# Substitutions in an antibody Fv modeled against a YPEB domain-containing protein

The target was the peptidase propeptide and YPEB domain-containing protein from Aquificota, possibly represented here by a single domain.

Target sequence: MLFQKSFWLNLVLLVGFSFSCPASISIEDAIRIAKPYVGEVIHSSKGQSKKTGECYYRVRGTEGTALIDAKDGKLIRFYRSR

Starting Fv, numbered sequentially along each chain: VH: QVQLTESGPGLVAPSQSLSITCTVSGFSLTYYVDHWVRQPPGKGLEWLVVISPIGNTYYNSALKSRLSISKDNSKSQVFLKMNSLQTDDTAMYYCARLYPLWYWGQGTTLTVSS VL: DIELTQSPATLSVTPGDSVSLSCRASQSVSNSLHWYQQKSHESPRLLIKYANKLLSGIPSRFSGSGSGTDFTLSINSVETEDFGMYFCQQDTRYPLTFGGGTKLEIK

All structures and binding effects were predicted by computation rather than measured.

## 1. Heavy-chain Y32W

The modeled complex suggested that heavy-chain Y32W loosened binding relative to the starting design, which remained the incumbent. In CDR-H1, Tyr32 had hydrogen-bonded to the backbone of target Asp72 and rested against target Lys74. The mutant could not be placed reliably, but tryptophan is bulkier and lacks the phenolic hydroxyl, so it may have fitted this target loop poorly.

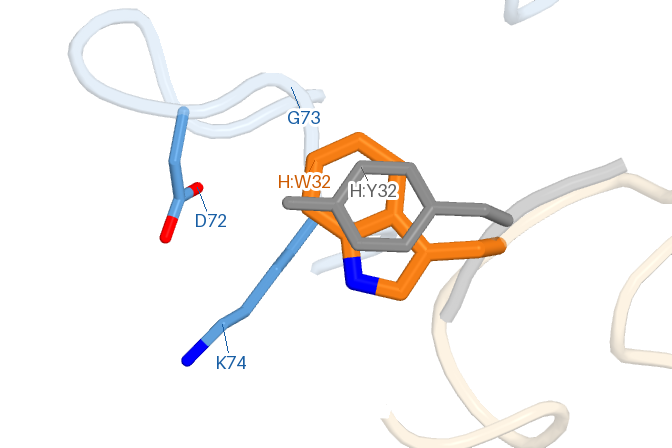
Heavy-chain Y32W near target Asp72, Gly73 and Lys74, with the old side chain in gray, the new one in orange and target residues in blue. In every panel, a dashed line is a polar contact in that particular model; the text counts only contacts that most of the models share.

## 2. Heavy-chain P100I/light-chain K53F

Heavy-chain P100I/light-chain K53F was modeled next and appeared to impair binding severely. Heavy-chain Pro100 in CDR-H3 had contacted target Ile25, Asp29 and Ile33, while light-chain Lys53 in CDR-L2 had formed a salt bridge with target Glu28. No dependable binding geometry emerged. Loss of either the rigid ring or the positive charge could have been responsible.

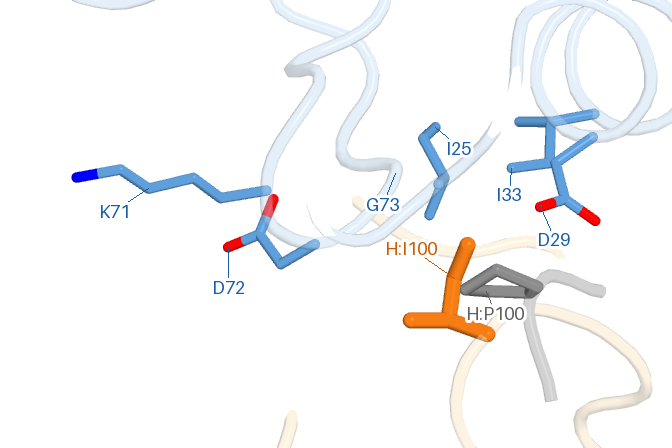
Heavy-chain P100I with target residues including Ile25, Asp29 and Ile33.

## 3. Heavy-chain P100L

With heavy-chain P100L, the predicted complex seemed far more loosely bound than the incumbent. The mutant's orientation was uncertain, but replacing Pro100 was by itself enough to cause a large decline. Because leucine is also nonpolar, the proline's compact shape or its restraint of the CDR-H3 backbone probably mattered beside target Ile25, Asp29 and Ile33.

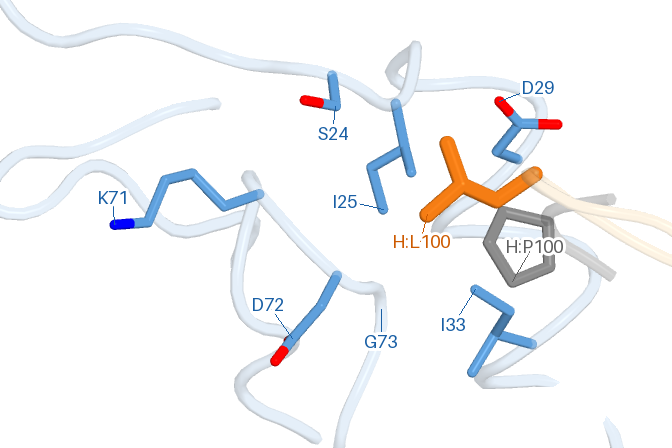
Heavy-chain P100L with target residues including Ile25, Asp29, Ile33 and Asp72.

## 4. Heavy-chain Y31R

Against the incumbent, heavy-chain Y31R was predicted to bind much worse. Tyr31 in CDR-H1 had lain against target Lys74, and no trustworthy arrangement was found for the arginine mutant. Bringing a positive charge toward this lysine plausibly replaced a favorable contact with repulsion.

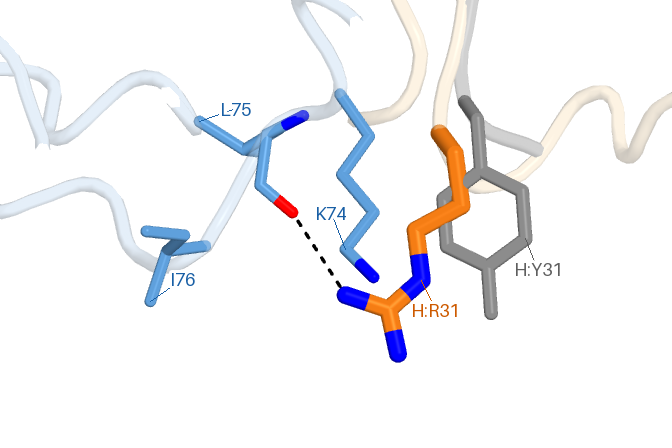
Heavy-chain Y31R near target Lys74, Leu75 and Ile76.

## 5. Heavy-chain Y58R

Modeling suggested that heavy-chain Y58R tightened binding, and this mutant became the incumbent. Tyr58 in CDR-H2 had leaned on Pro36, in a helical part of the target. Arginine preserved that contact, hydrogen-bonded to the same proline's backbone and formed a salt bridge with target Glu63. Its long aliphatic stem and charged tip apparently suited a site offering both nonpolar surface and polar partners. Elsewhere, heavy-chain Asn56 lost its hydrogen bond to the target Pro36 backbone, and the light-chain Asp91 backbone gained one to target Lys35.

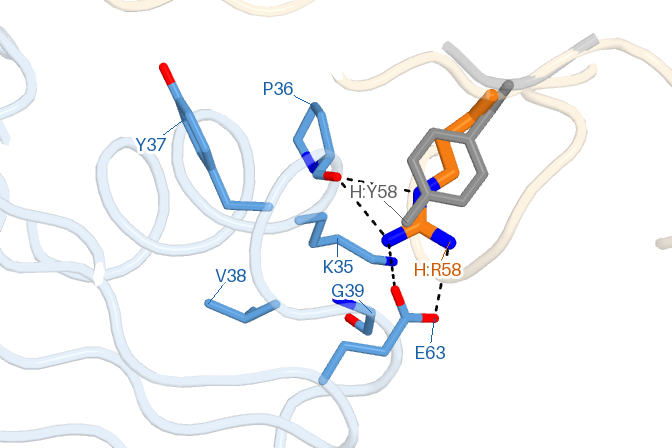
Heavy-chain Y58R with target residues including Lys35, Pro36 and Glu63.

## 6. Heavy-chain Y99R/P100F

When modeled, heavy-chain Y99R/P100F appeared to weaken binding greatly. In the incumbent's CDR-H3, Tyr99 lay against target Arg32 and Ile33, and Pro100 against target Ile25 and Asp29. The mutant's contacts could not be established. The new arginine may have repelled target Arg32, and phenylalanine may have distorted the loop, but their contributions were not separated.

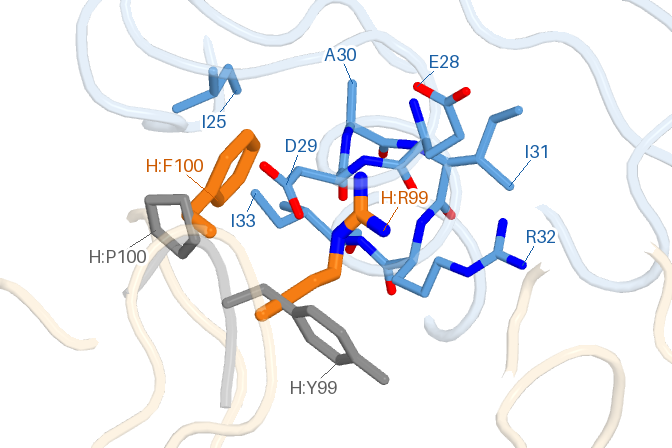
Heavy-chain Y99R/P100F superimposed on the earlier design's pose, with target residues including Ile25, Asp29, Arg32 and Ile33.

## 7. Heavy-chain P100A/light-chain D91S

With heavy-chain P100A/light-chain D91S, the computed complex seemed much more loosely bound, and its geometry was unresolved. Light-chain Asp91 in CDR-L3 had contacted target Arg32 and formed a salt bridge with it, while its backbone hydrogen-bonded to target Lys35. Serine removed the charge, and alanine removed the proline ring that had met target Ile25 and Asp29. Either change could have contributed.

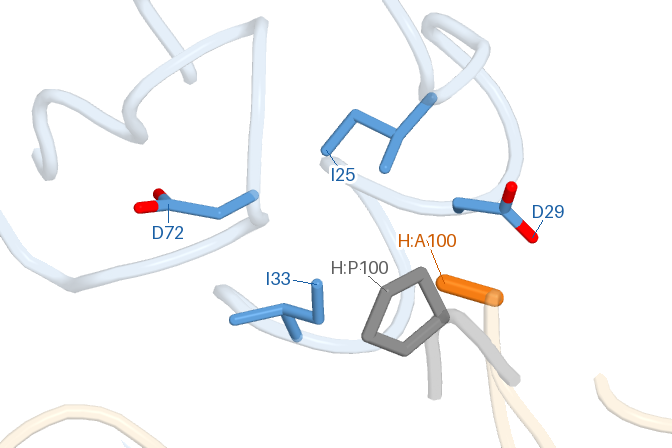
Heavy-chain P100A overlaid on the earlier design's pose, near target Ile25, Asp29, Ile33 and Asp72.

## 8. Heavy-chain V33A/I54L

Compared with the incumbent, heavy-chain V33A/I54L was predicted to bind better, and both substitutions were carried forward with Y58R. Val33 in CDR-H1 had only grazed target Ile33, Pro36 and Tyr37, and alanine made no persistent contact. In CDR-H2, Leu54 kept the isoleucine's contact with target Tyr37 but met target Leu75 instead of Phe78. The differently branched side chain may have fitted this hydrophobic patch better, or the smaller alanine may have let the loops settle. Neither substitution was tested alone.

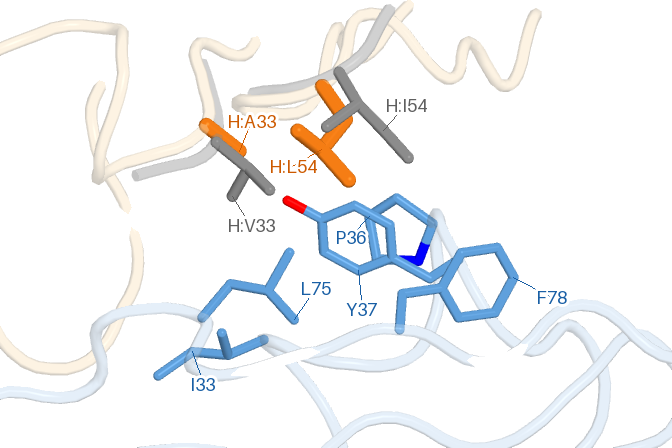
Heavy-chain V33A/I54L near target Ile33, Pro36, Tyr37, Leu75 and Phe78.

## 9. Light-chain D91N

The model suggested that light-chain D91N loosened binding sharply relative to the incumbent, leaving no well-defined complex. Asparagine is close to aspartate in size and can still form hydrogen bonds, but its neutral amide cannot sustain the salt bridge to target Arg32. This conservative substitution therefore pointed to the negative charge as the likely requirement.

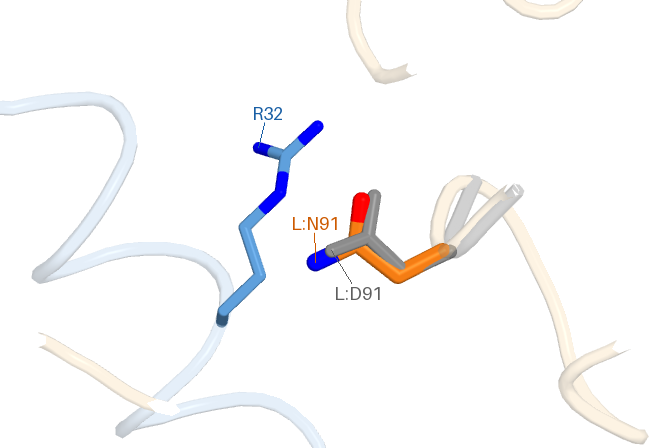
Light-chain D91N superimposed on the earlier design's pose, beside target Arg32.

## 10. Heavy-chain Y31D

The substitution modeled here, heavy-chain Y31D, appeared to enhance binding and was added to the incumbent. Aspartate retained the tyrosine's contact with target Lys74 and added a salt bridge to it, while heavy-chain Tyr32 regained contact with the same lysine. Together with the unfavorable arginine at position 31, this suggested that charge complementarity mattered more here than aromatic surface.

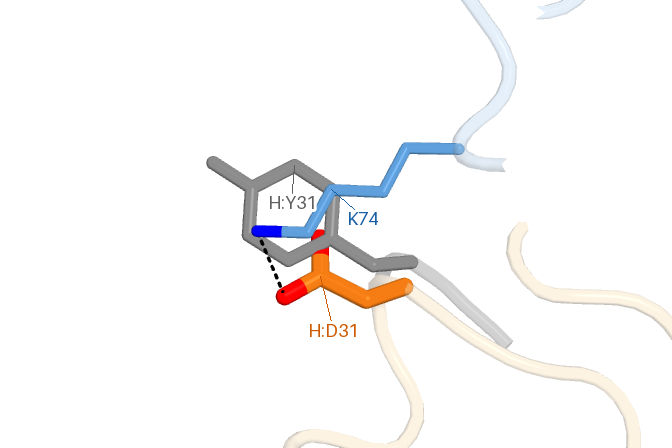
Heavy-chain Y31D beside target Lys74.

## 11. Heavy-chain V50A

With heavy-chain V50A, the modeled complex seemed far less tightly bound. Val50 in CDR-H2 had sat against target Pro36, whereas alanine no longer engaged the target consistently. Shortening the side chain probably left a gap beside the proline ring. A contact gained between heavy-chain Pro53 and target Tyr37 did not compensate.

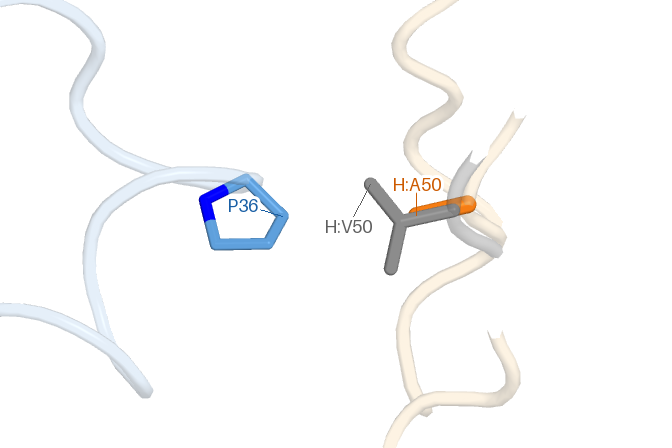
Heavy-chain V50A beside target Pro36.

## 12. Light-chain Y50R

Relative to the incumbent, light-chain Y50R had much worse predicted binding. Tyr50 in CDR-L2 had lain along target Glu28 and Asp29, hydrogen-bonding to the backbone of both and to the Asp29 side chain. Although arginine complements these acidic residues in charge, the mutant could not be positioned with confidence. The ring and hydroxyl probably provided a fit to the helix that charge could not replace.

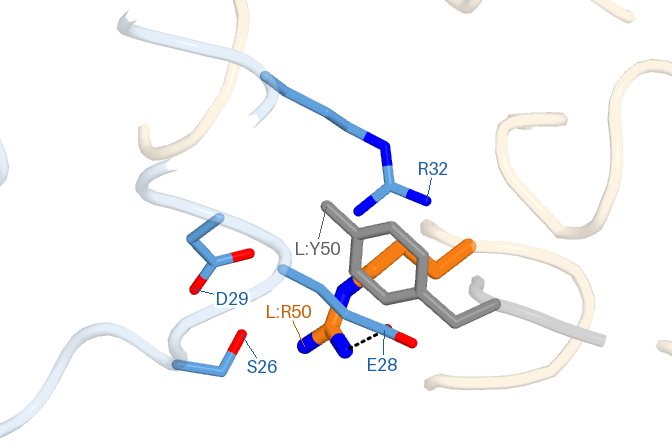
Light-chain Y50R near target Ser26, Glu28, Asp29 and Arg32.

## 13. Light-chain D91K

Modeling indicated that light-chain D91K greatly loosened binding, with no reliable placement on the target. Lysine reversed the charge of the residue that had paired with target Arg32, presumably turning attraction into repulsion. The result agreed with the neutral replacements in supporting a need for an acidic side chain.

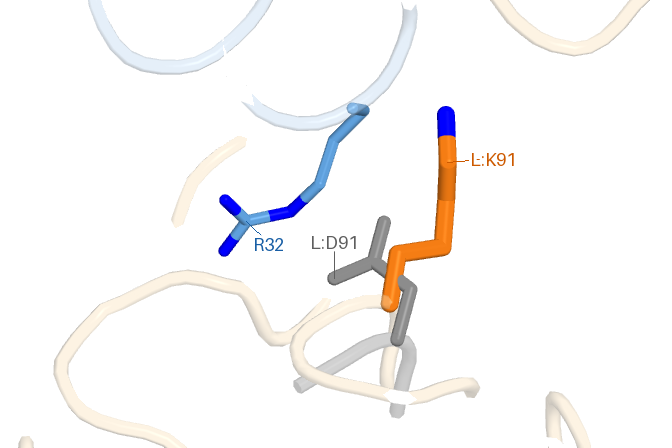
Light-chain D91K overlaid on the earlier design's pose, beside target Arg32.

## 14. Heavy-chain L54F

Heavy-chain L54F, as modeled, appeared to impair binding markedly. Phenylalanine contacted target Tyr37 and Leu75 just as leucine had, and heavy-chain Pro53 gained a contact with target Tyr37, so the contacts did not explain the decline. One possibility was that this patch accommodated branched aliphatic side chains more readily than a larger, flat ring.

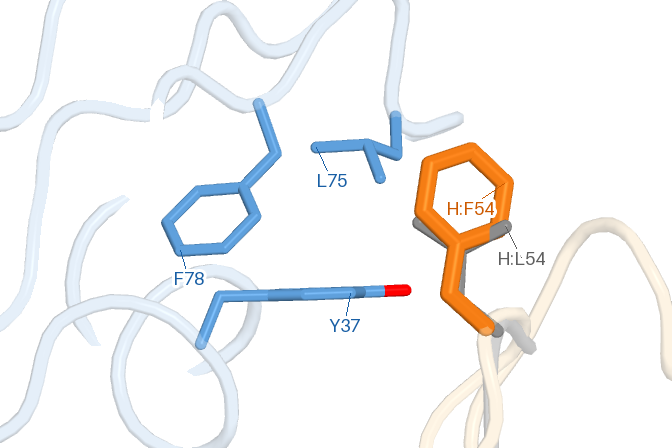
Heavy-chain L54F near target Tyr37, Leu75 and Phe78.

## 15. Heavy-chain Y99I

With heavy-chain Y99I, the predicted complex seemed much looser than the incumbent, and its arrangement was uncertain. Tyr99 had rested against target Arg32 and Ile33. An aromatic ring offers a broad face to both arginine and aliphatic side chains, which the shorter, β-branched isoleucine probably could not reproduce despite being hydrophobic.

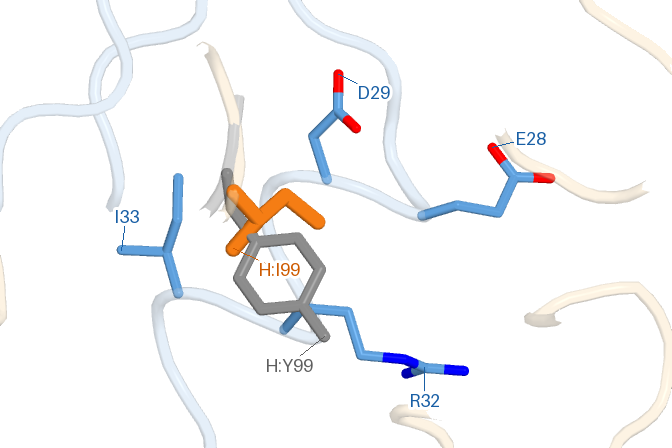
Heavy-chain Y99I near target Glu28, Asp29, Arg32 and Ile33.

## 16. Light-chain Y50K

Set against the incumbent, light-chain Y50K was computed to bind far worse. No credible geometry replaced the tyrosine's close fit and hydrogen bonds to target Glu28 and Asp29. As with arginine, a flexible cation appeared to be a poor substitute for the phenolic ring, even on an acidic surface.

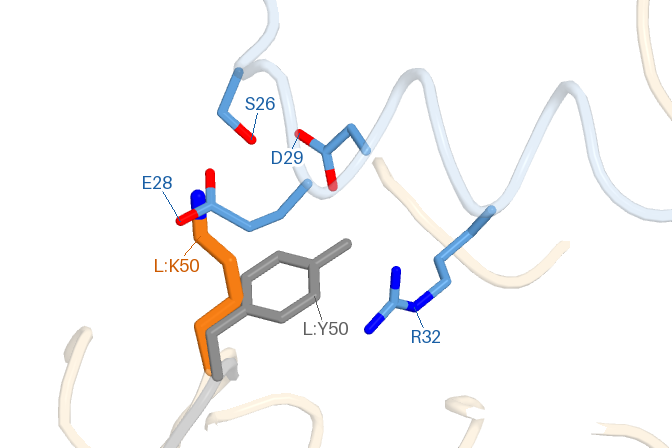
Light-chain Y50K superimposed on the earlier design's pose, near target Ser26, Glu28, Asp29 and Arg32.

## 17. Heavy-chain V50T

The modeled complex suggested that heavy-chain V50T loosened binding substantially. Threonine resembles valine in shape but exchanges a methyl group for a hydroxyl, and it only brushed target Pro36, where valine had made firm contact. Taken with the alanine mutant, this implied that the site needed both sufficient volume and a nonpolar surface.

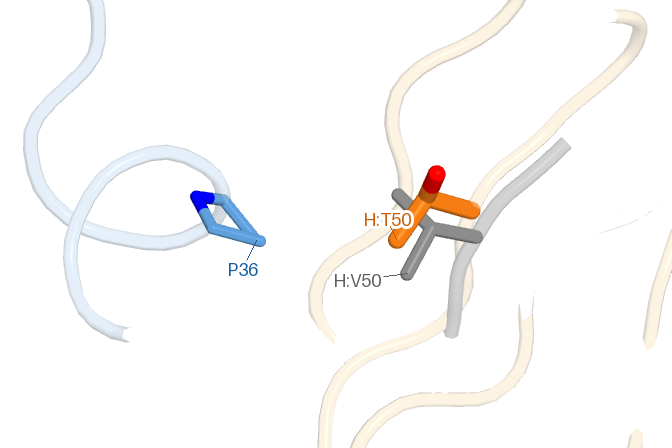
Heavy-chain V50T beside target Pro36.

## 18. Light-chain K53R/Y94D

In the model, light-chain K53R/Y94D appeared to impair binding strongly. Arg53 formed a salt bridge with target Glu28, which the incumbent's lysine scarcely reached. In CDR-L3, however, Asp94 lost the tyrosine's contact with target Lys35 and formed no lasting ion pair in its place. Heavy-chain Arg58 also lost its hydrogen bond to the target Pro36 backbone. These losses may have outweighed the gains, which included a light-chain Asp91 backbone hydrogen bond to target Arg32 and a heavy-chain Pro53 contact with target Tyr37. The decline could not be assigned to either substitution alone.

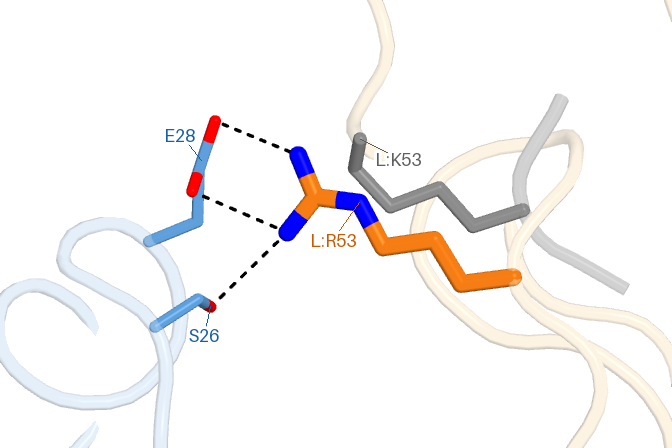
Light-chain K53R near target Ser26 and Glu28.

## Final design and target preferences

The best design carried heavy-chain Y31D/V33A/I54L/Y58R with an unchanged light chain. It was predicted to bind far better than the starting Fv, through a confidently modeled interface.

Final Fv: VH: QVQLTESGPGLVAPSQSLSITCTVSGFSLTDYADHWVRQPPGKGLEWLVVISPLGNTRYNSALKSRLSISKDNSKSQVFLKMNSLQTDDTAMYYCARLYPLWYWGQGTTLTVSS VL: DIELTQSPATLSVTPGDSVSLSCRASQSVSNSLHWYQQKSHESPRLLIKYANKLLSGIPSRFSGSGSGTDFTLSINSVETEDFGMYFCQQDTRYPLTFGGGTKLEIK

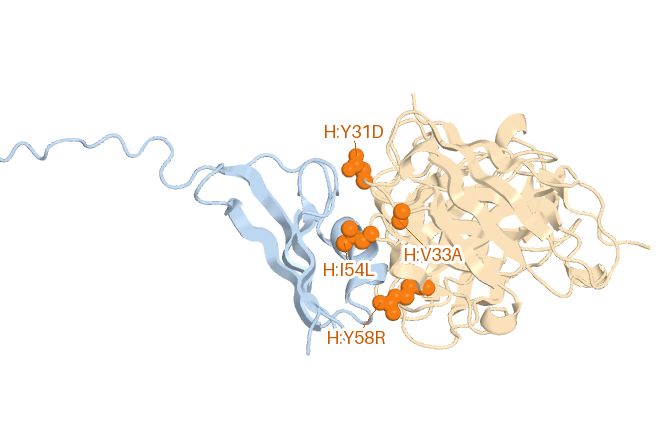
The whole final complex, with the target in pale blue, the binder in pale orange and the side chains that differ from the start as orange spheres.

The predictions favored specific charge pairs: aspartate at heavy-chain 31 for target Lys74, aspartate at light-chain 91 for target Arg32, and arginine at heavy-chain 58 for target Glu63 and the Pro36 backbone. Among nonpolar contacts, they favored heavy-chain Val50 against target Pro36, heavy-chain Pro100 against target Ile25 and Asp29, and heavy-chain Leu54, introduced together with Ala33, against target Tyr37 and Leu75.

Tyrosine was preferred at heavy-chain 32, beside target Asp72 and Lys74, and at heavy-chain 99 and light-chain 50, along the target helix from Glu28 to Ile33. Light-chain Ser32 and Lys49 engaged target Arg32 and Asp29, respectively, and light-chain Thr92 and Tyr94 engaged target Lys35, although none was varied alone.

The predictions disfavored positive charge opposite target Lys74 or Arg32, loss of the light-chain 91 carboxylate, and exchange of light-chain Tyr50 for a cation. In the heavy chain, they also argued against a smaller or polar residue at 50, bulkier aromatic residues at 32 or 54, and replacement of Tyr99 or Pro100.